Interviewer: One glutamate on a strand of the target meets CDR1, CDR2 and the framework of the starting nanobody. The target is a 3-N-acetylglucosaminyltransferase family protein from Striga, possibly just one domain of it.

Target sequence: MARGKITLLPLSTLIILLLTSHTQGDERACAPTITQRLTGYAIMGNPQWEVTIWMGCHCDIYNLVVSCAFFGSTDPKTNPGIIQKYVENLCLINQGYPLYGYMAYKFTYAWHRVEMTPDLFELNCTNY

Starting nanobody: EVQLVESGGGLVQAGGSLRLSCVASGITDKYLLIAWYRQPPGNERDWVATILNTGSKYADSVKGRFTVSRDNAKNTLYLQMNSLEPEDTATYYCWDVKNNIWGQGTLVTVSS

Computed backbone of the complex, before any changes:
């Protein structure tokens, strides 16, 4: 099965590889992962969490919406442009602007741990 | 400048159906995030539904009865409302979440 290097192949070989449809699977396989760790600090009595959002593919994520039931933060560095609640249980990440593939995005909040899972999002995988 | 126009509201008997449309114009951001909200008379606006390419989410009060869909070529969002009940009476709005822009709303009245 060919996940071949397009840049080194003649055009006819490239056409055959594209006809095998392997590029379609990359868009479906790409999803962000979200992990959290305690930083060891507390702010106004709430533990501080560092959130890492990572995506290991050549796709950008737009309009990332995560579950975030009862999200709040006493950390003044929690940036509303990075995470904002728009309904009680859903938060918009990065104001909907892209998170680029192969980049880790990090922010902190200070609260009880808020379970965050990627819920709705859009992918743009056109540049690989 | 983004502009949102809702349509399709009206008077309907309980148990009936309506389909609302929300047309977005004047823009520019390829990846619009537009959600449906409603404001019952005398109450605050409540979220109803959101849709993106990976799926849709609904408020508990409308799950199983309402379906959101979209046509990206026309920049239009739809809300199919089935099994309507009198408590669904409200003005229904689209909201452009990124730009904090609301449409003018379309009134839905469900009579018993």
């Amino acid at each position: 099965m060919a996940r071949g290097k397009i840049t080194l192949l003649p055009l006819s070989t490239l056409i055959i590889l594209l006809l095998t449809s392997h590029t379609q699977g990359d868009e479906r396989a790409c999803a962000p992962t979200i992990t959290q760790r305690l930083t060891g600090y507390a702010i106004m009595g709430n533990p501080q969490w560092e959130v890492t959002i990572w995506m290991g593919c050549h796709c950008d994520i737009y309009n990332l919406v995560v579950s975030c039931a009862f999200f709040g933060s006493t950390d003044p560095k929690t940036n509303p442009g990075i995470i904002q609640k728009y309904v009680e249980n859903l938060c918009l990440i990065n104001q909907g602007y892209p998170l680029y593939g192969y980049m880790a995005y990090k922010f902190t909040y200070a609260w009880h741990r808020v379970e965050m899972t990627p819920d709705l999002f859009e992918l743009n995988c056109t540049n690989y | 400048e983004v502009q949102l126009v809702e349509s399709g509201g009206g008077l309907v008997q309980a148990g009936g159906s309506l389909r609302l449309s929300c047309v977005a114009s004047g823009i520019t951001d390829k990846y619009l995030l537009i959600a449906w909200y409603r404001q019952p008379p005398g109450n605050e606006r409540d979220w109803v539904a959101t849709i993106l390419n990976t799926g849709s989410k609904y408020a508990d009060s409308v799950k199983g009865r309402f379906t959101v869909s979209r046509d990206n070529a026309k920049n239009t969002l739809y809300l199919q409302m089935n099994s309507l009940e009198p408590e669904d009476t409200a003005t229904y709005y689209c909201w452009d979440v990124k730009n904090n822009i609301w449409g003018q709303g379309t009134l839905v009245t469900v009579s018993s």

What surrounds that glutamate?

Designer: It is E122, numbering each chain sequentially rather than by an antibody scheme. The target's site also includes polar N63 and N124, acidic D119, aromatic Y62, Y86 and F121, and leucines L90, L92 and L120. All structures here are models, so every effect on binding is computed, not measured.

Interviewer: The first step makes two CDR2 swaps, N53Q and K57R. What happens?

Designer: Predicted binding is improved, and this becomes the parent sequence. N53 hydrogen-bonds to the target's E122. Q53 bonds to E122 through its own backbone and also reaches the backbone of L123, plausibly thanks to its extra length. R57 keeps the lysine's salt bridge to the target's D119 and its packing on L90 and L120.

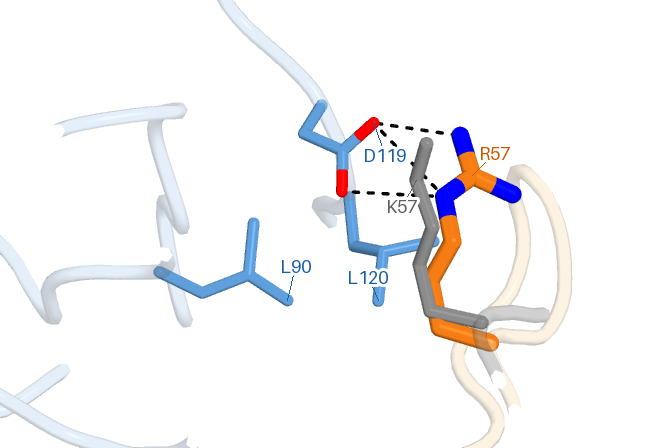
K57R beside the target's L90, D119 and L120, with the old side chain gray, the new one orange and target residues blue. In every panel, a dashed line is a polar contact in that particular model; the text follows the consensus of the predictions, so the two can differ.

Interviewer: What about Y31L in CDR1 with G55L in CDR2?

Designer: That ranks far lower, with no reliable binding pose. Y31 lies against the target's Y62, E122 and N124 and hydrogen-bonds to the L123 backbone, while G55 only grazes L120. Losing the ring or crowding the glycine's place could be responsible.

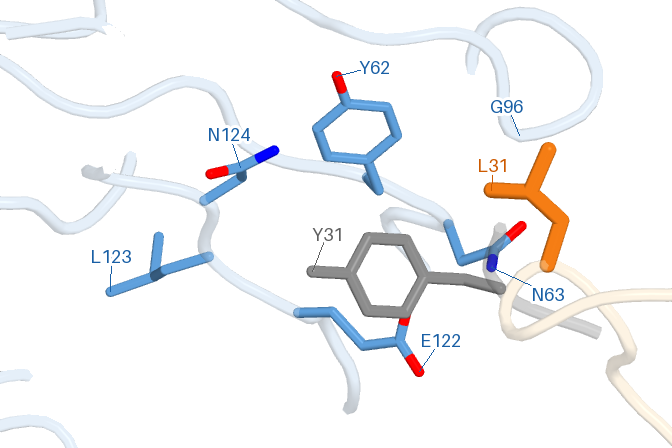
Y31L with the target's Y62, N63, E122 and N124.

Interviewer: And Q53W with G55Y?

Designer: Predicted binding is sharply reduced, and the model cannot place the nanobody with confidence. Two bulky rings may not fit where a flexible amide and a glycine sit, beside the target's L120 to L123.

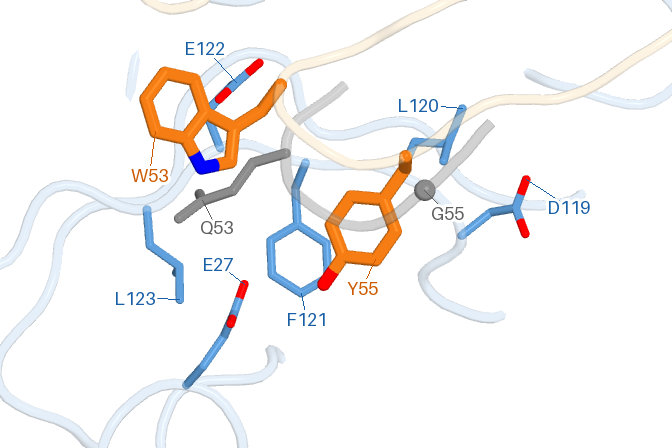
Q53W and G55Y, overlaid on the parent's pose, near the target's L120, E122 and L123.

Interviewer: How does Y31F fare alongside S56L in CDR2?

Designer: It ranks much lower. F31 still packs on the target's Y62, E122 and N124, but the hydrogen bonds to N63 and the L123 backbone disappear. Position 56 only skims L120 either way. The lost bonds are a plausible cause, though neither swap is isolated.

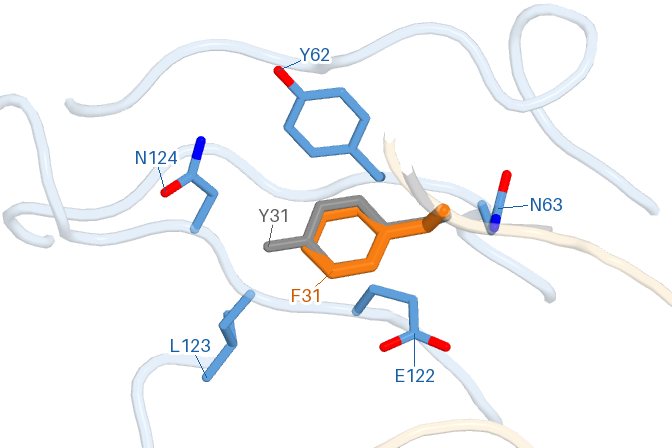
Y31F among the target's Y62, N63, E122, L123 and N124.

Interviewer: Next come L32R and L33W, both in CDR1.

Designer: Predicted binding is greatly reduced, and no trustworthy pose emerges. L32 hardly meets the target's N63, and L33 rests on its L92. The added charge or the large indole might be hard to accommodate.

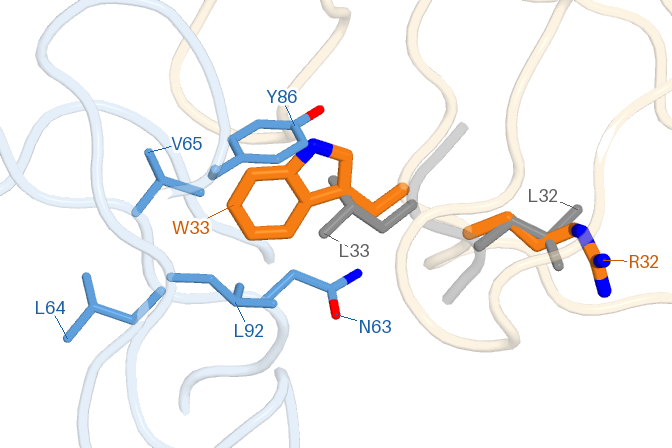
L32R and L33W, overlaid on the parent's pose, near the target's N63, V65, Y86 and L92.

Interviewer: What does Q53N do alone?

Designer: The design ranks far lower and has no dependable pose. This restores asparagine while keeping R57, so the first step's gain appears to need glutamine. The shorter amide probably cannot reach the target's L123 backbone.

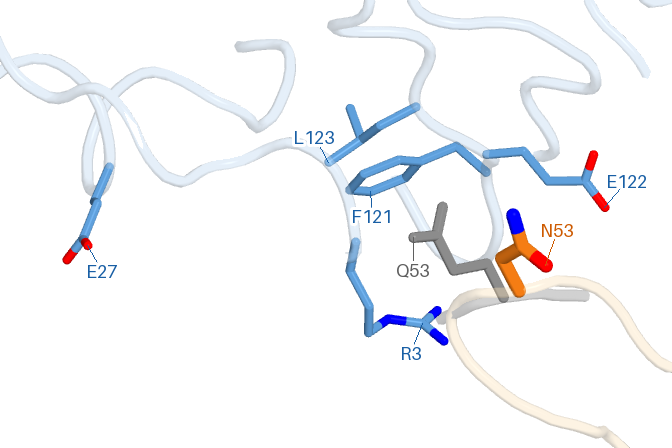
Q53N near the target's F121, E122 and L123.

Interviewer: And Y31D alone?

Designer: Predicted binding is reduced. D31 keeps the packing on the target's Y62 and the backbone bond to N63, but loses E122, L123 and N124. Aspartate is short, and its charge likely sits poorly near E122.

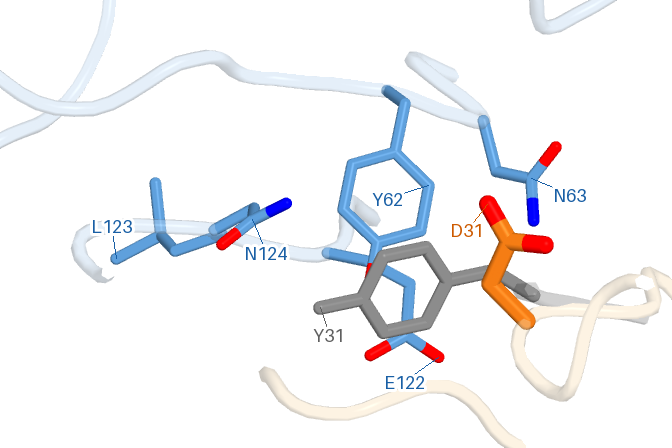
Y31D with the target's Y62, N63, E122, L123 and N124.

Interviewer: What comes of Y31H with L33F?

Designer: The pair ranks higher, and both swaps join the parent sequence. H31 gives up the target's E122 and L123, but keeps Y62 and N63 and gains a hydrogen bond to N124. Where leucine packs only on L92, F33 spreads across N63, V65, Y86 and L92. Its flat ring seems to fill that largely hydrophobic patch better, although the swaps share the credit.

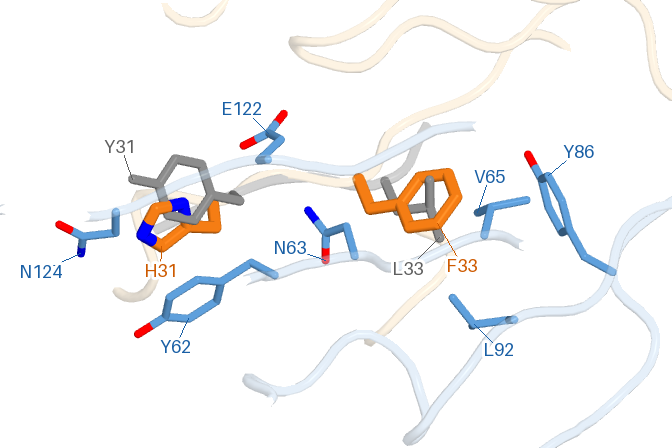
Y31H and L33F against the target's Y62, N63, V65, Y86, L92 and N124.

Interviewer: From there, what about H31Y with Q53N?

Designer: Predicted binding is strongly reduced. Y31 regains the target's E122 and L123 but lacks histidine's bond to N124. N53 bonds to E122 and misses the L123 backbone, and the nanobody's T50 loses Y86. This fits the earlier result for asparagine, without showing what tyrosine contributes.

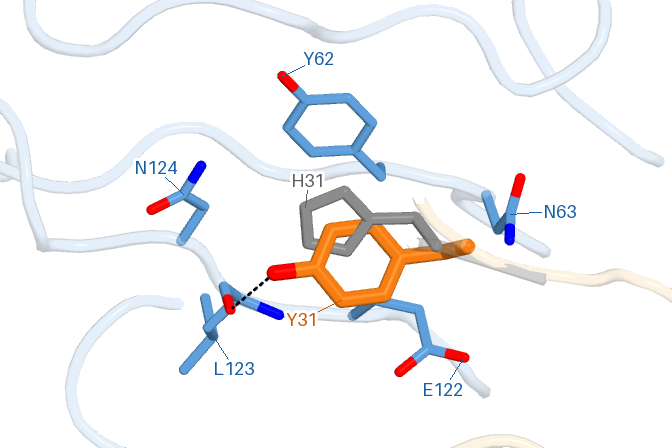
H31Y beside the target's Y62, N63, E122, L123 and N124.

Interviewer: And A35R in CDR1 with R57K?

Designer: It ranks far lower, with the pose left uncertain. Lysine forms the salt bridge to the target's D119 in the starting design, so I suspect A35R more. It puts a long, charged side chain where a methyl group just brushes the target's Y86.

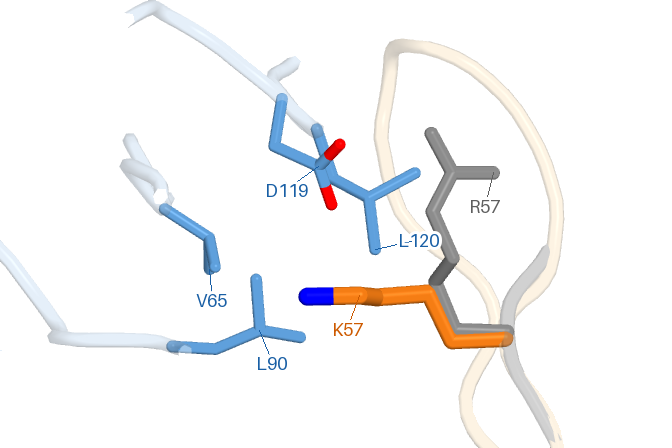
R57K, overlaid on the parent's pose, near the target's L90, D119 and L120.

Interviewer: How about Q53I with S56Y?

Designer: Again predicted binding is heavily reduced, and no convincing pose is found. Isoleucine's side chain cannot replace glutamine's hydrogen bond to the target's L123 backbone, and tyrosine adds bulk near L120. Either could matter.

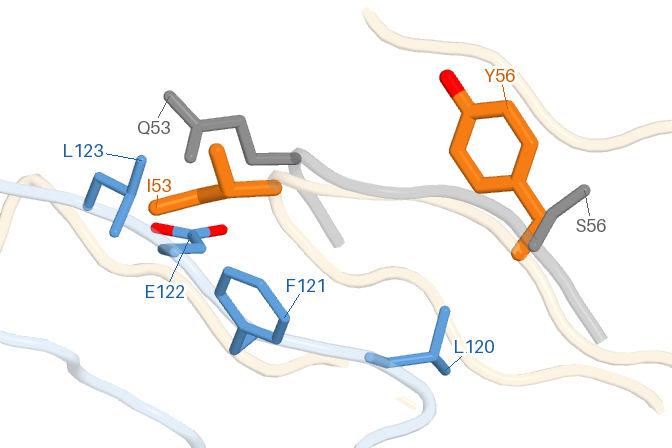
Q53I and S56Y, overlaid on the parent's pose, by the target's L120, F121, E122 and L123.

Interviewer: What follows from F33A with L52M in CDR2?

Designer: A much lower rank. A33 retains the target's N63 but loses V65, Y86 and L92. M52 keeps leucine's contacts with N63, L120 and F121, and trades E122 for V65. Hydrogen bonds from the nanobody's H31 and K98 also vanish. Removing the ring probably leaves a gap.

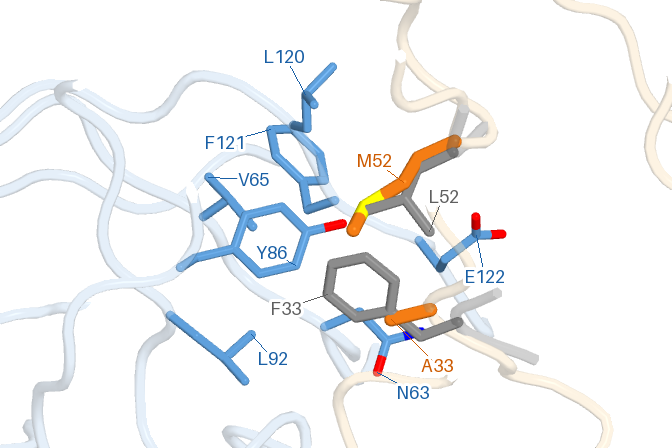
F33A and L52M with the target's N63, V65, Y86, L92, L120 and F121.

Interviewer: And F33V with S56E?

Designer: Predicted binding is greatly reduced, without a credible pose. Valine is hydrophobic but probably too short to span the target's V65, Y86 and L92. Glutamate may also be unwelcome near its acidic D119.

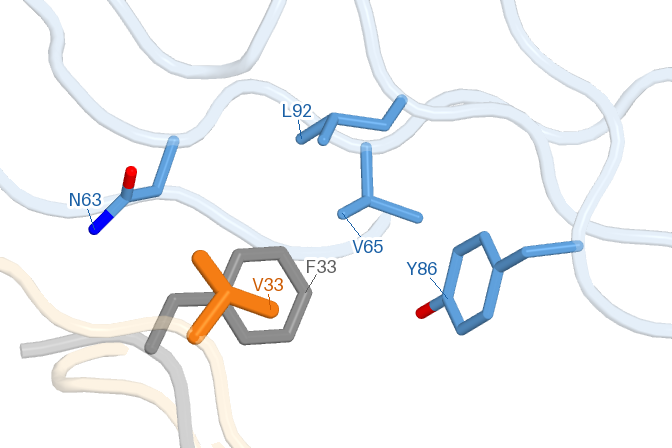
F33V, overlaid on the parent's pose, facing the target's N63, V65, Y86 and L92.

Interviewer: What about L32Q with T50N in CDR2?

Designer: That ranks far lower. Like threonine, N50 hydrogen-bonds to and packs on the target's Y86, and position 32 stays marginal to the interface. The nanobody's H31 loses N124 and its K98 stops packing on N63, but the swapped residues' own contacts do not explain the drop.

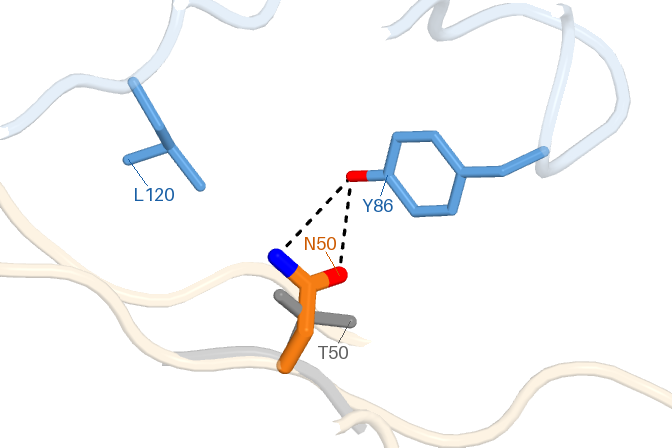
T50N beside the target's Y86 and L120.

Interviewer: And F33V with W95I in CDR3?

Designer: Predicted binding is steeply reduced, and the placement is unreliable. Both swaps remove rings near the target's Y86, though W95 has only slight contact in the parent sequence. Every variant that shrinks F33 fares poorly, but each carries a second swap.

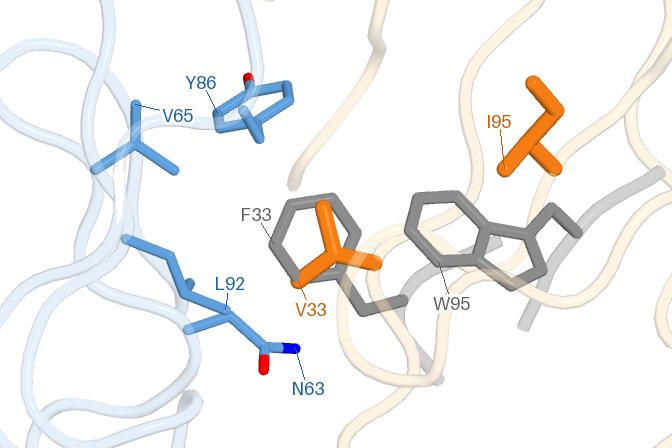
F33V and W95I, overlaid on the parent's pose, near the target's N63, V65, Y86 and L92.

Interviewer: What does L52M do by itself?

Designer: Predicted binding is improved, and the swap is kept. M52 packs on the target's N63, L120 and E122, giving up leucine's contact with F121, while the nanobody's Q53 regains its backbone bond to E122. Flexible, unbranched methionine may let the loop settle better. This also points to F33A as the costly half of the earlier pair.

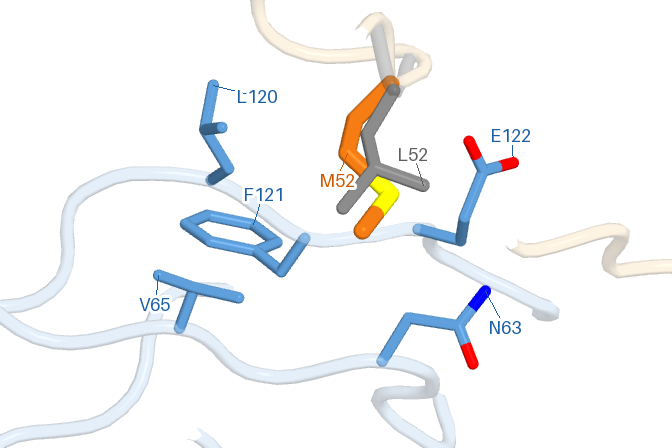
L52M among the target's N63, V65, L120, F121 and E122.

Interviewer: Which design comes out best overall?

Designer: This last one, carrying Y31H, L33F, L52M, N53Q and K57R. It ranks far higher than the start, and its predicted interface is confident.

Final nanobody: EVQLVESGGGLVQAGGSLRLSCVASGITDKHLFIAWYRQPPGNERDWVATIMQTGSRYADSVKGRFTVSRDNAKNTLYLQMNSLEPEDTATYYCWDVKNNIWGQGTLVTVSS

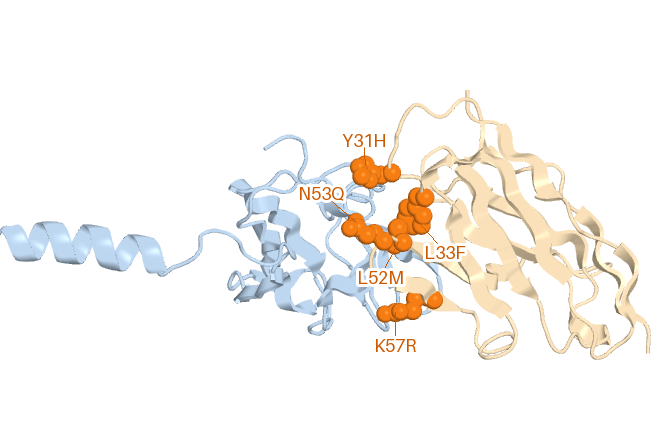
The final complex, with the target pale blue, the nanobody pale orange and side chains that differ from the start as orange spheres.

Interviewer: So what does this target want from a binder?

Designer: In CDR1, the predictions favor a polar ring at 31, with histidine against the target's Y62, E122 and N124, and phenylalanine at 33 covering V65, Y86 and L92. In CDR2, they favor flexible, hydrophobic methionine at 52, glutamine at 53 reaching the L123 backbone, and a positive charge at 57 for D119.

Several unchanged nanobody residues also carry the modelled interface. T50 hydrogen-bonds to Y86, T54 to the F121 backbone and K98 to N63, while R70 forms a salt bridge with E122 and W47 packs on V87 and E88.

The predictions argue against aspartate at 31 and asparagine at 53. Less certainly, because the evidence comes from paired swaps, they disfavor small side chains or tryptophan at 33, and added bulk or charge at 32, 35, 55 and 56, where little contact does not seem to mean spare room.